Editing a nanobody against coronafacic acid synthetase

The target is a bacterial coronafacic acid synthetase, possibly a single domain of it: MTMQSDKQSVIERIKKIVATQLDVDIPIDQIGNEDGFLSAIGVDSIGFIELRYQCEAEFDIKVKDEDFTPKNFLNCETLSAFILGKKETSKI

The starting binder is a nanobody (VHH) of 124 residues: QVQLQESGGGLVQAGGSLRLSCAASGRTSIIIAMGWFRQAPGKEREFVAAVGTVFSETYYADSVKGRFTISRDNAKNTVFLQMNSLKPEDTAVYYCAGSRSFDGLESESAYDYWGKGTQVTVSS

Here is the predicted structure of the unmutated complex.
Amino acid sequence: MTMQSDKQSVIERIKKIVATQLDVDIPIDQIGNEDGFLSAIGVDSIGFIELRYQCEAEFDIKVKDEDFTPKNFLNCETLSAFILGKKETSKI
Amino acid sequence: QVQLQESGGGLVQAGGSLRLSCAASGRTSIIIAMGWFRQAPGKEREFVAAVGTVFSETYYADSVKGRFTISRDNAKNTVFLQMNSLKPEDTAVYYCAGSRSFDGLESESAYDYWGKGTQVTVSS
């Protein structure tokens, strides 16, 4: 399993969370990897809190307050990179 | 669709403290950051402090660092500005502001919603 393959798997799982758990009205197949969660997808403040919680559960990680940042939570690309970085082996 | 209402202004002696509150109402989930600005007579409105409603960031103007503390109560959509060691130079109308963005929060242009302001007067 390559780093690119792991990242694609994480991105697809993030998209499922966004499309099904965050009360946004967007089909999963219309979520682009670099679509901003705020600017393009319309995730609001409540949605970001839920996204944090769902990512912790889905990927078995802890998102500390210091890591809960606009940069890490910008889009699927940046969030997947953060998640992979938190996992010690970079495996999903 | 978002309303901001400041409270807590008043007259205070130099060296004293005052706590401002800003309550947000309406469609508050679109507000990603809230900030305080102030305007003294004859001067341009200037940034004081900001805090994210979601992300854990605070920002302060250099002139207030160590004296002012911004905090929030997201359950009540309220931000607070604790102002300690007040000086006559802090006399101004203080405005609460709300942003739909988390970039450029030290600039007025980042903020879409504004309160009416509350007067703070610090006597010598």

The site on the target combines helix residues L38, S45, I46, F48, I49, D65, E66 and F73 with loop residues V43, D44, F68, T69 and P70. Every edit is in the binder, numbered sequentially along its chain rather than by an antibody scheme. All structures and effects on binding here are a model's predictions, not measurements. Each trial is made on the best design so far and compared with it.

Trial 1. Would S29I + R100Y make the binder better?

Result: Probably not; it looks far worse. Beforehand, S29 in CDR1 hydrogen-bonds to target D44 and, through its backbone, to S45, and rests against I46. R100 in CDR3 only grazes target L38. The variant has no reliable placement on the target. Branched isoleucine might disturb the backbone bonding, but either edit could be responsible.

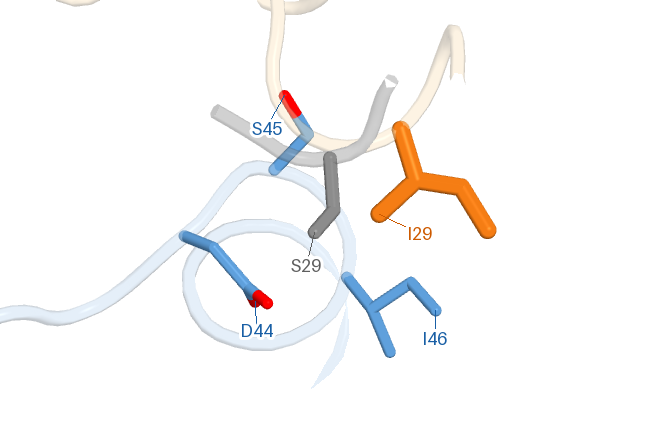
S29I near target D44, S45 and I46, with the old side chain gray, the new one orange and target residues blue. Dashes in these pictures mark polar contacts in a single prediction; the text goes by what most predictions agree on, which may be fewer bonds.

Trial 2. Does S101A + F102L reduce the binder's predicted affinity?

Result: No, it stays about the same. In CDR3, position 101 only brushes target L38 either way, and leucine at 102 meets L38 and P70 as phenylalanine does. A smaller hydrophobic side chain seems adequate here. The starting design is kept.

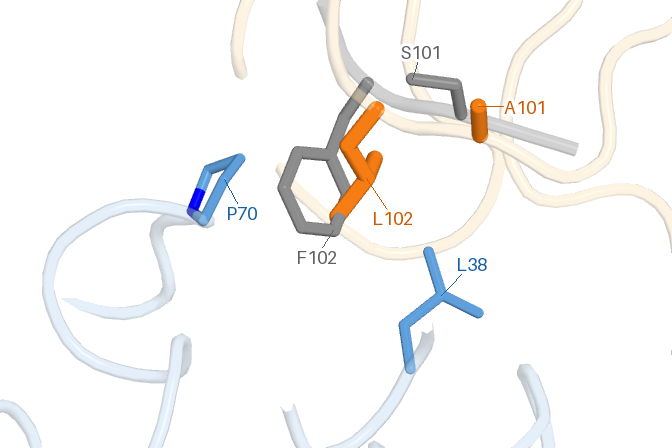
F102L + S101A near target L38 and P70.

Trial 3. If only gains in predicted binding count, does F55I + S101L qualify?

Result: It doesn't; predicted binding falls sharply. F55 in CDR2 nestles among target F48, F68, T69, P70 and F73, whereas S101 is marginal. The variant finds no dependable pose. Losing a ring from this aromatic pocket is the likelier cause, though the edits are not separated.

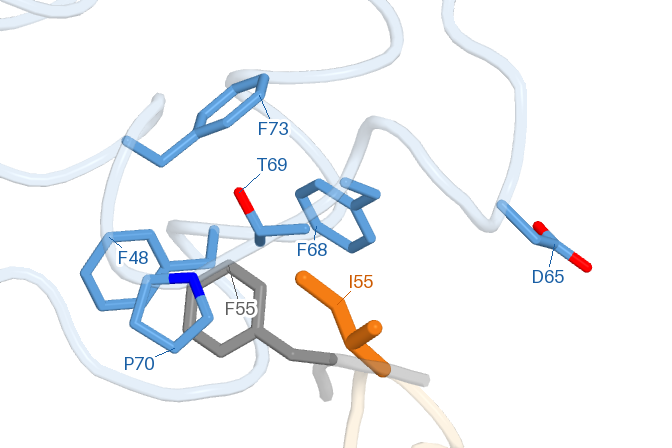
F55I, laid onto the earlier design's pose, with target F48, D65, F68, T69, P70 and F73.

Trial 4. Would S29W make the binder better?

Result: Probably not; it looks about unchanged. Tryptophan gives up the hydrogen bond to target D44 and lies against D44 and I46, while the backbone bonds to S45 survive. Position 29 apparently has room for bulk. Serine stays.

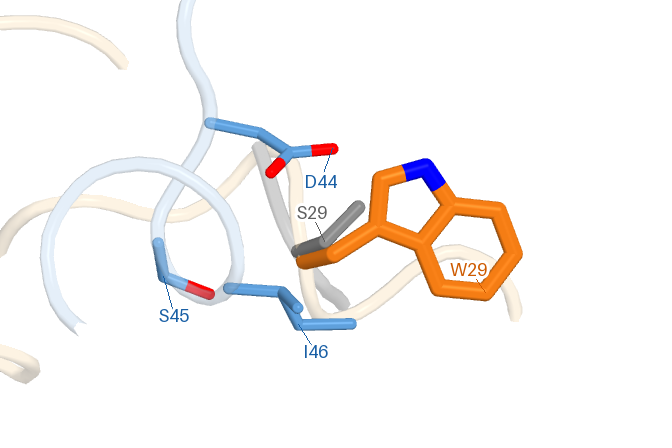
S29W beside target D44, S45 and I46.

Trial 5. Does I32M reduce the binder's predicted affinity?

Result: No, it raises it. I32 in CDR1 touches target L38 and S45. Methionine holds those contacts and also reaches D44 and F48, so its longer, flexible, nonpolar chain probably fills the space more fully. I32M is carried forward.

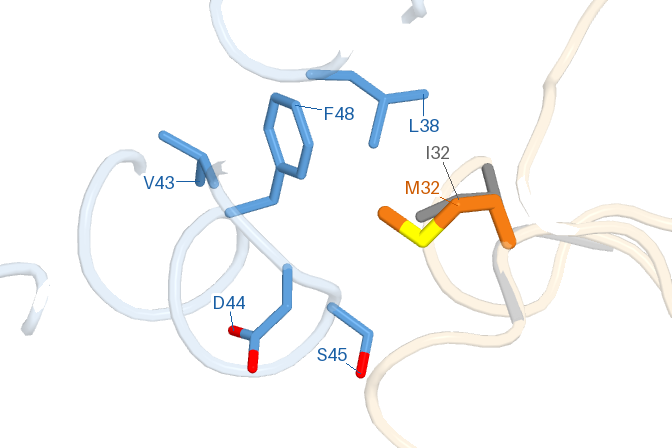
I32M among target L38, V43, D44, S45 and F48.

Trial 6. Does M32I + V54Q + S101R qualify as a gain in predicted binding?

Result: It doesn't; predicted binding drops steeply. The edits undo the methionine, put a polar amide where V54 in CDR2 meets target S45 and F68, and add a charge near target L38. No credible complex emerges. The starting design docks with I32, so the reversal alone seems insufficient to explain this.

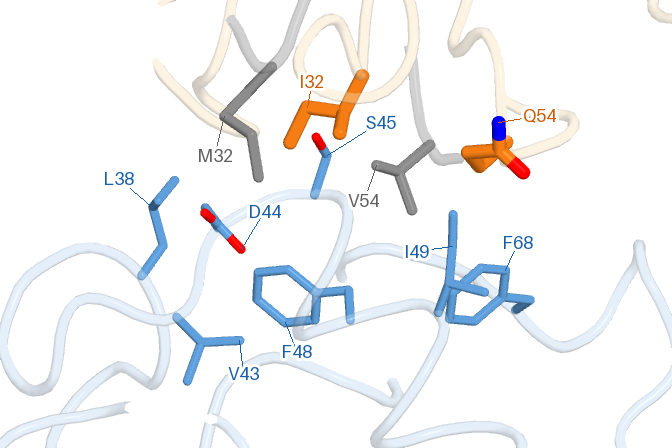
M32I + V54Q with target L38, V43, D44, S45, F48, I49 and F68.

Trial 7. Would F55H make the binder better?

Result: Probably not; it looks much worse. This edit alone leaves the model unable to place the binder with confidence. Histidine is aromatic but smaller and more polar than phenylalanine, which suggests that the pocket lined by target F48, F68 and F73 needs a large, nonpolar ring.

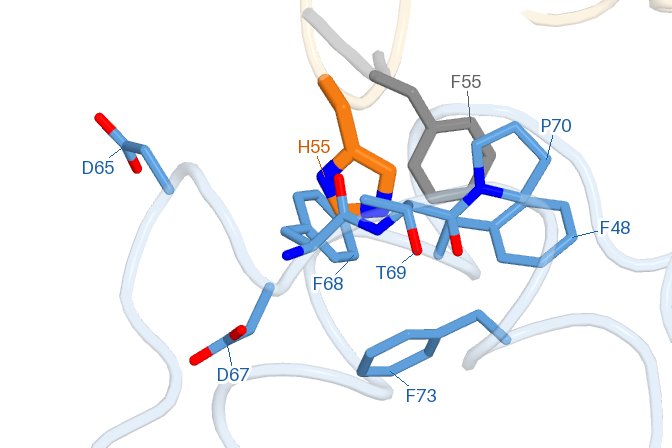
F55H, laid onto the earlier design's pose, with target F48, D65, D67, F68, T69, P70 and F73.

Trial 8. Does T28F + M32R reduce the binder's predicted affinity?

Result: Yes, greatly. T28 in CDR1 only skims target S45, while M32 sits against L38, D44, S45 and F48. The variant has no settled pose. A charge beside L38 and F48 is a plausible cause, but this trial cannot exclude the added bulk at 28.

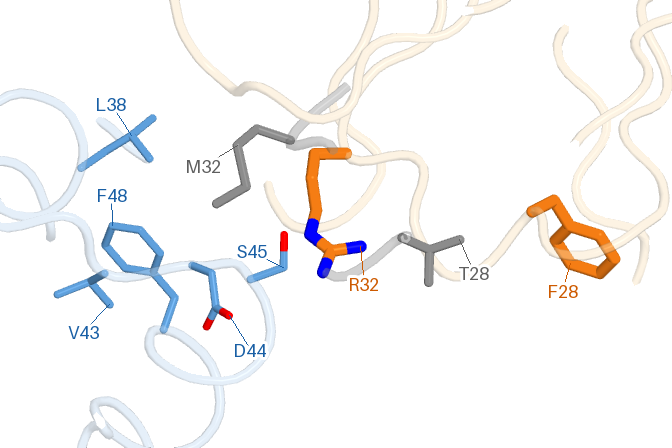
M32R + T28F near target L38, V43, D44, S45 and F48.

Trial 9. Does G52Y qualify as a gain in predicted binding?

Result: It qualifies; predicted binding goes up. G52 in CDR2 has no lasting contact, whereas tyrosine lies against target P70, and aromatic rings often pair well with proline. Nearby, binder V54 gains contact with target I49, and binder E57 loses its contact with P70. G52Y is carried forward.

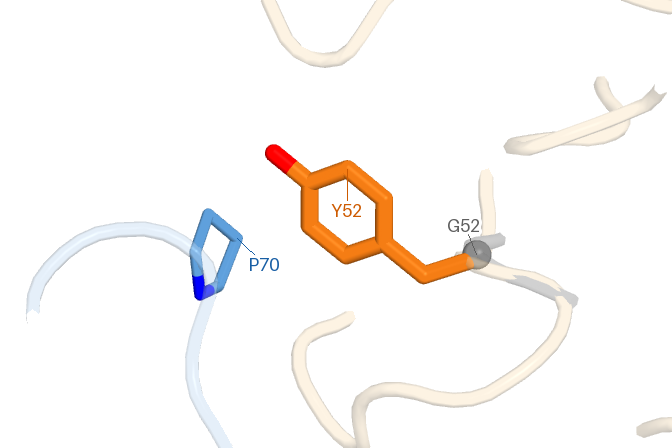
G52Y beside target P70.

Trial 10. Would R100Q make the binder better?

Result: Probably not; it looks much the same. Arginine and glutamine both make only glancing contact with target L38, so the charge at this edge of the interface seems to matter little. Arginine stays.

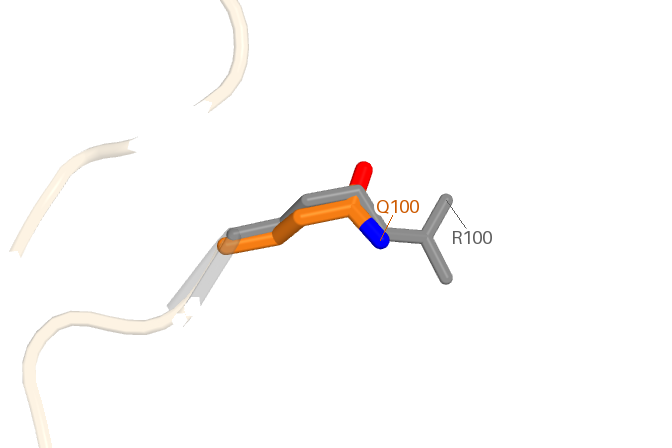
R100Q, with no target residue close enough to be drawn.

Trial 11. Does F55T + F102L reduce the binder's predicted affinity?

Result: Yes, by a wide margin. Small, polar threonine replaces the ring in the target's aromatic pocket, and leucine replaces F102, which by now touches target F48 as well as L38 and P70. The pose becomes uncertain. Since F102L is tolerated in trial 2, suspicion falls mainly on F55T, although the surroundings have changed since then.

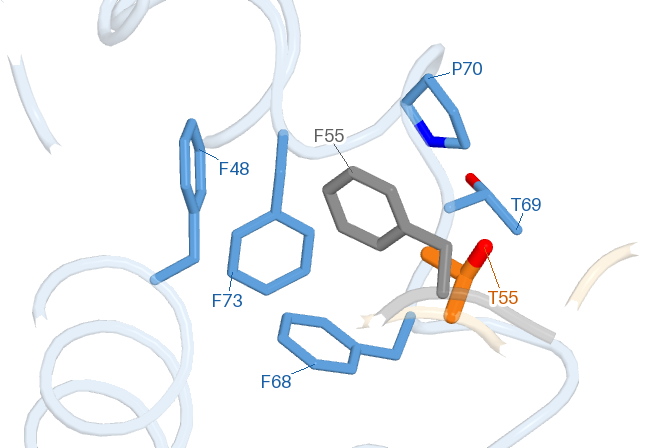
F55T, laid onto the earlier design's pose, with target F48, F68, T69, P70 and F73.

Trial 12. Does Y52Q qualify as a gain in predicted binding?

Result: It doesn't; predicted binding goes down. Tyrosine sits firmly on target P70, but glutamine scarcely reaches it. A flexible polar chain appears to be a poor substitute for a broad, flat ring. Tyrosine stays.

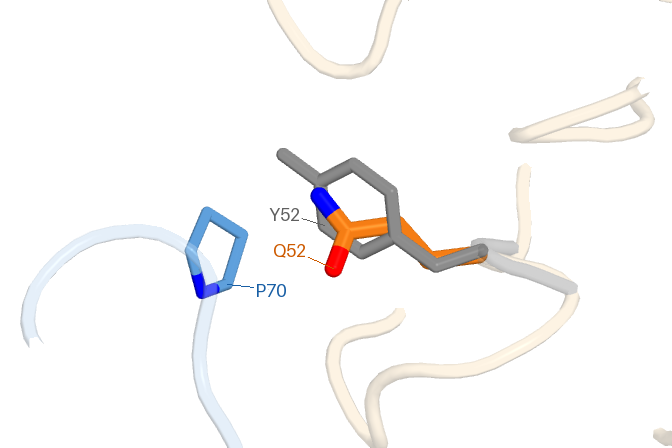
Y52Q beside target P70.

Trial 13. Would M32R make the binder better?

Result: Probably not; it looks far worse. Methionine's contacts with target L38, D44, S45 and F48 give way to no convincing pose, this time without T28F. Although acidic D44 is close, the likely cost of burying a charge against L38 and F48 seems to outweigh any attraction.

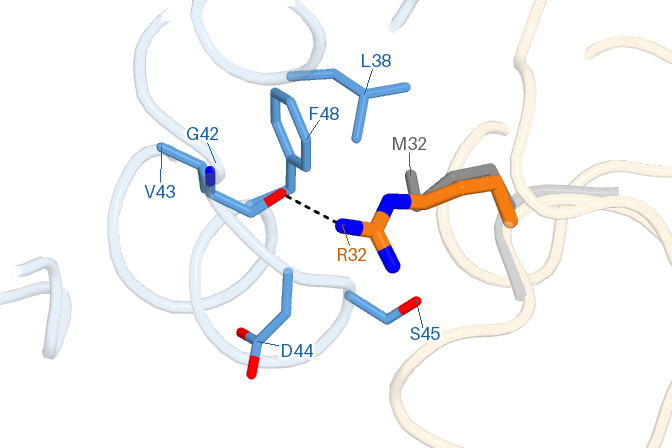
M32R among target L38, G42, V43, D44, S45 and F48.

Trial 14. Does S56P + E57Q + D112A reduce the binder's predicted affinity?

Result: No, it raises it. In CDR2, S56 only brushes target D65 and F68, while proline presses against both and may stiffen the loop. Q57 keeps the contact E57 has with target T69 and adds a hydrogen bond to the F68 backbone. Position 112 in CDR3 has no stable contact either way. Removing negative charges may also help near acidic target D65 and E66. No edit can be credited alone, and all three are carried forward.

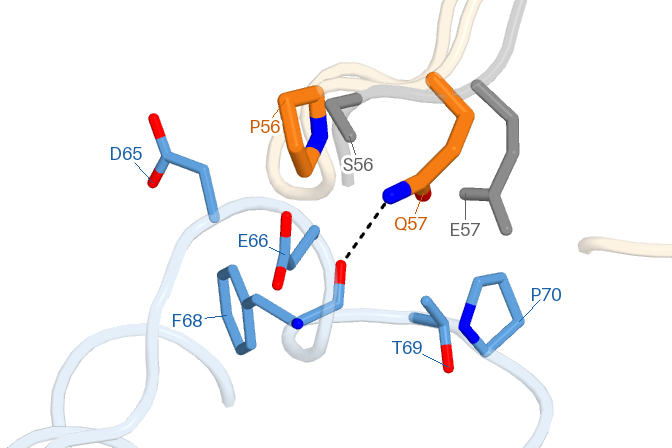
E57Q + S56P with target D65, E66, F68, T69 and P70.

Trial 15. Does Y52F qualify as a gain in predicted binding?

Result: It doesn't; predicted binding is about flat. Phenylalanine covers target P70 as tyrosine does, which suggests that the ring matters and the hydroxyl adds little. Tyrosine stays.

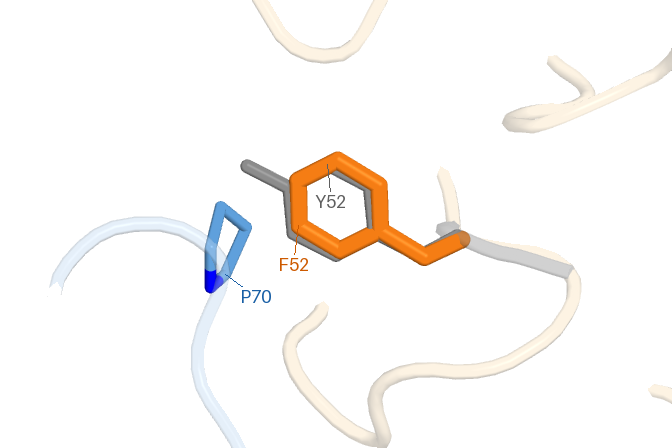
Y52F beside target P70.

Trial 16. Would S29Q + V54A make the binder better?

Result: Probably, yes. In this design S29 rests against target D44. Glutamine extends that contact to I46 and preserves the backbone bonds to S45. A54 still meets target S45 and I49 but loses F68, and binder Q57 gains a hydrogen bond to the backbone of target D65. The smaller alanine may let CDR2 settle differently, but the edits are not tested apart. Both are kept.

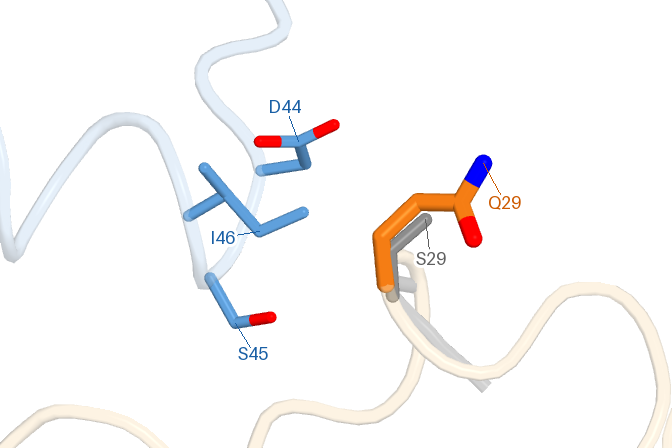
S29Q beside target D44, S45 and I46.

The best design overall carries S29Q + I32M + G52Y + V54A + S56P + E57Q + D112A. It has a confidently modelled interface and is predicted to be far better than the start.

Its sequence is: QVQLQESGGGLVQAGGSLRLSCAASGRTQIIMAMGWFRQAPGKEREFVAAVYTAFPQTYYADSVKGRFTISRDNAKNTVFLQMNSLKPEDTAVYYCAGSRSFDGLESESAYAYWGKGTQVTVSS

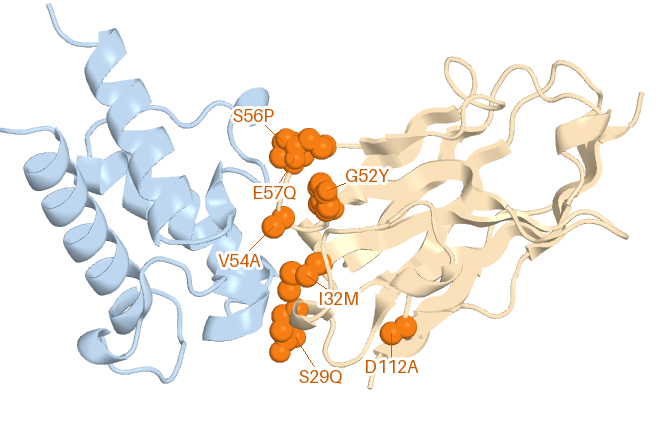
The final complex, with the target pale blue, the binder pale orange and the side chains that differ from the start as orange spheres.

For this target, the predictions favor a hydrophobic core. Binder position 55 is best as phenylalanine, set among target F48, F68, T69, P70 and F73. Position 32 favors methionine, reaching target L38 and F48, and position 52 favors tyrosine or phenylalanine over target P70. F102 adds nonpolar contact with target L38, F48 and P70, and leucine may serve there too.

Around that core, the predictions favor keeping the backbone bonds from position 29 to target S45, which serine, tryptophan and glutamine all allow. Small A54, P56 against target D65 and F68, and Q57 bonding to their backbones belong to favored combinations, though their separate contributions are unknown. The edge positions 100 and 101 appear to tolerate modest changes.

The predictions argue against histidine at 55, arginine at 32 and glutamine at 52. Isoleucine and threonine at 55 are also suspect, although each is seen only alongside another edit. Polar and charged side chains seem best kept out of the core and left to its rim.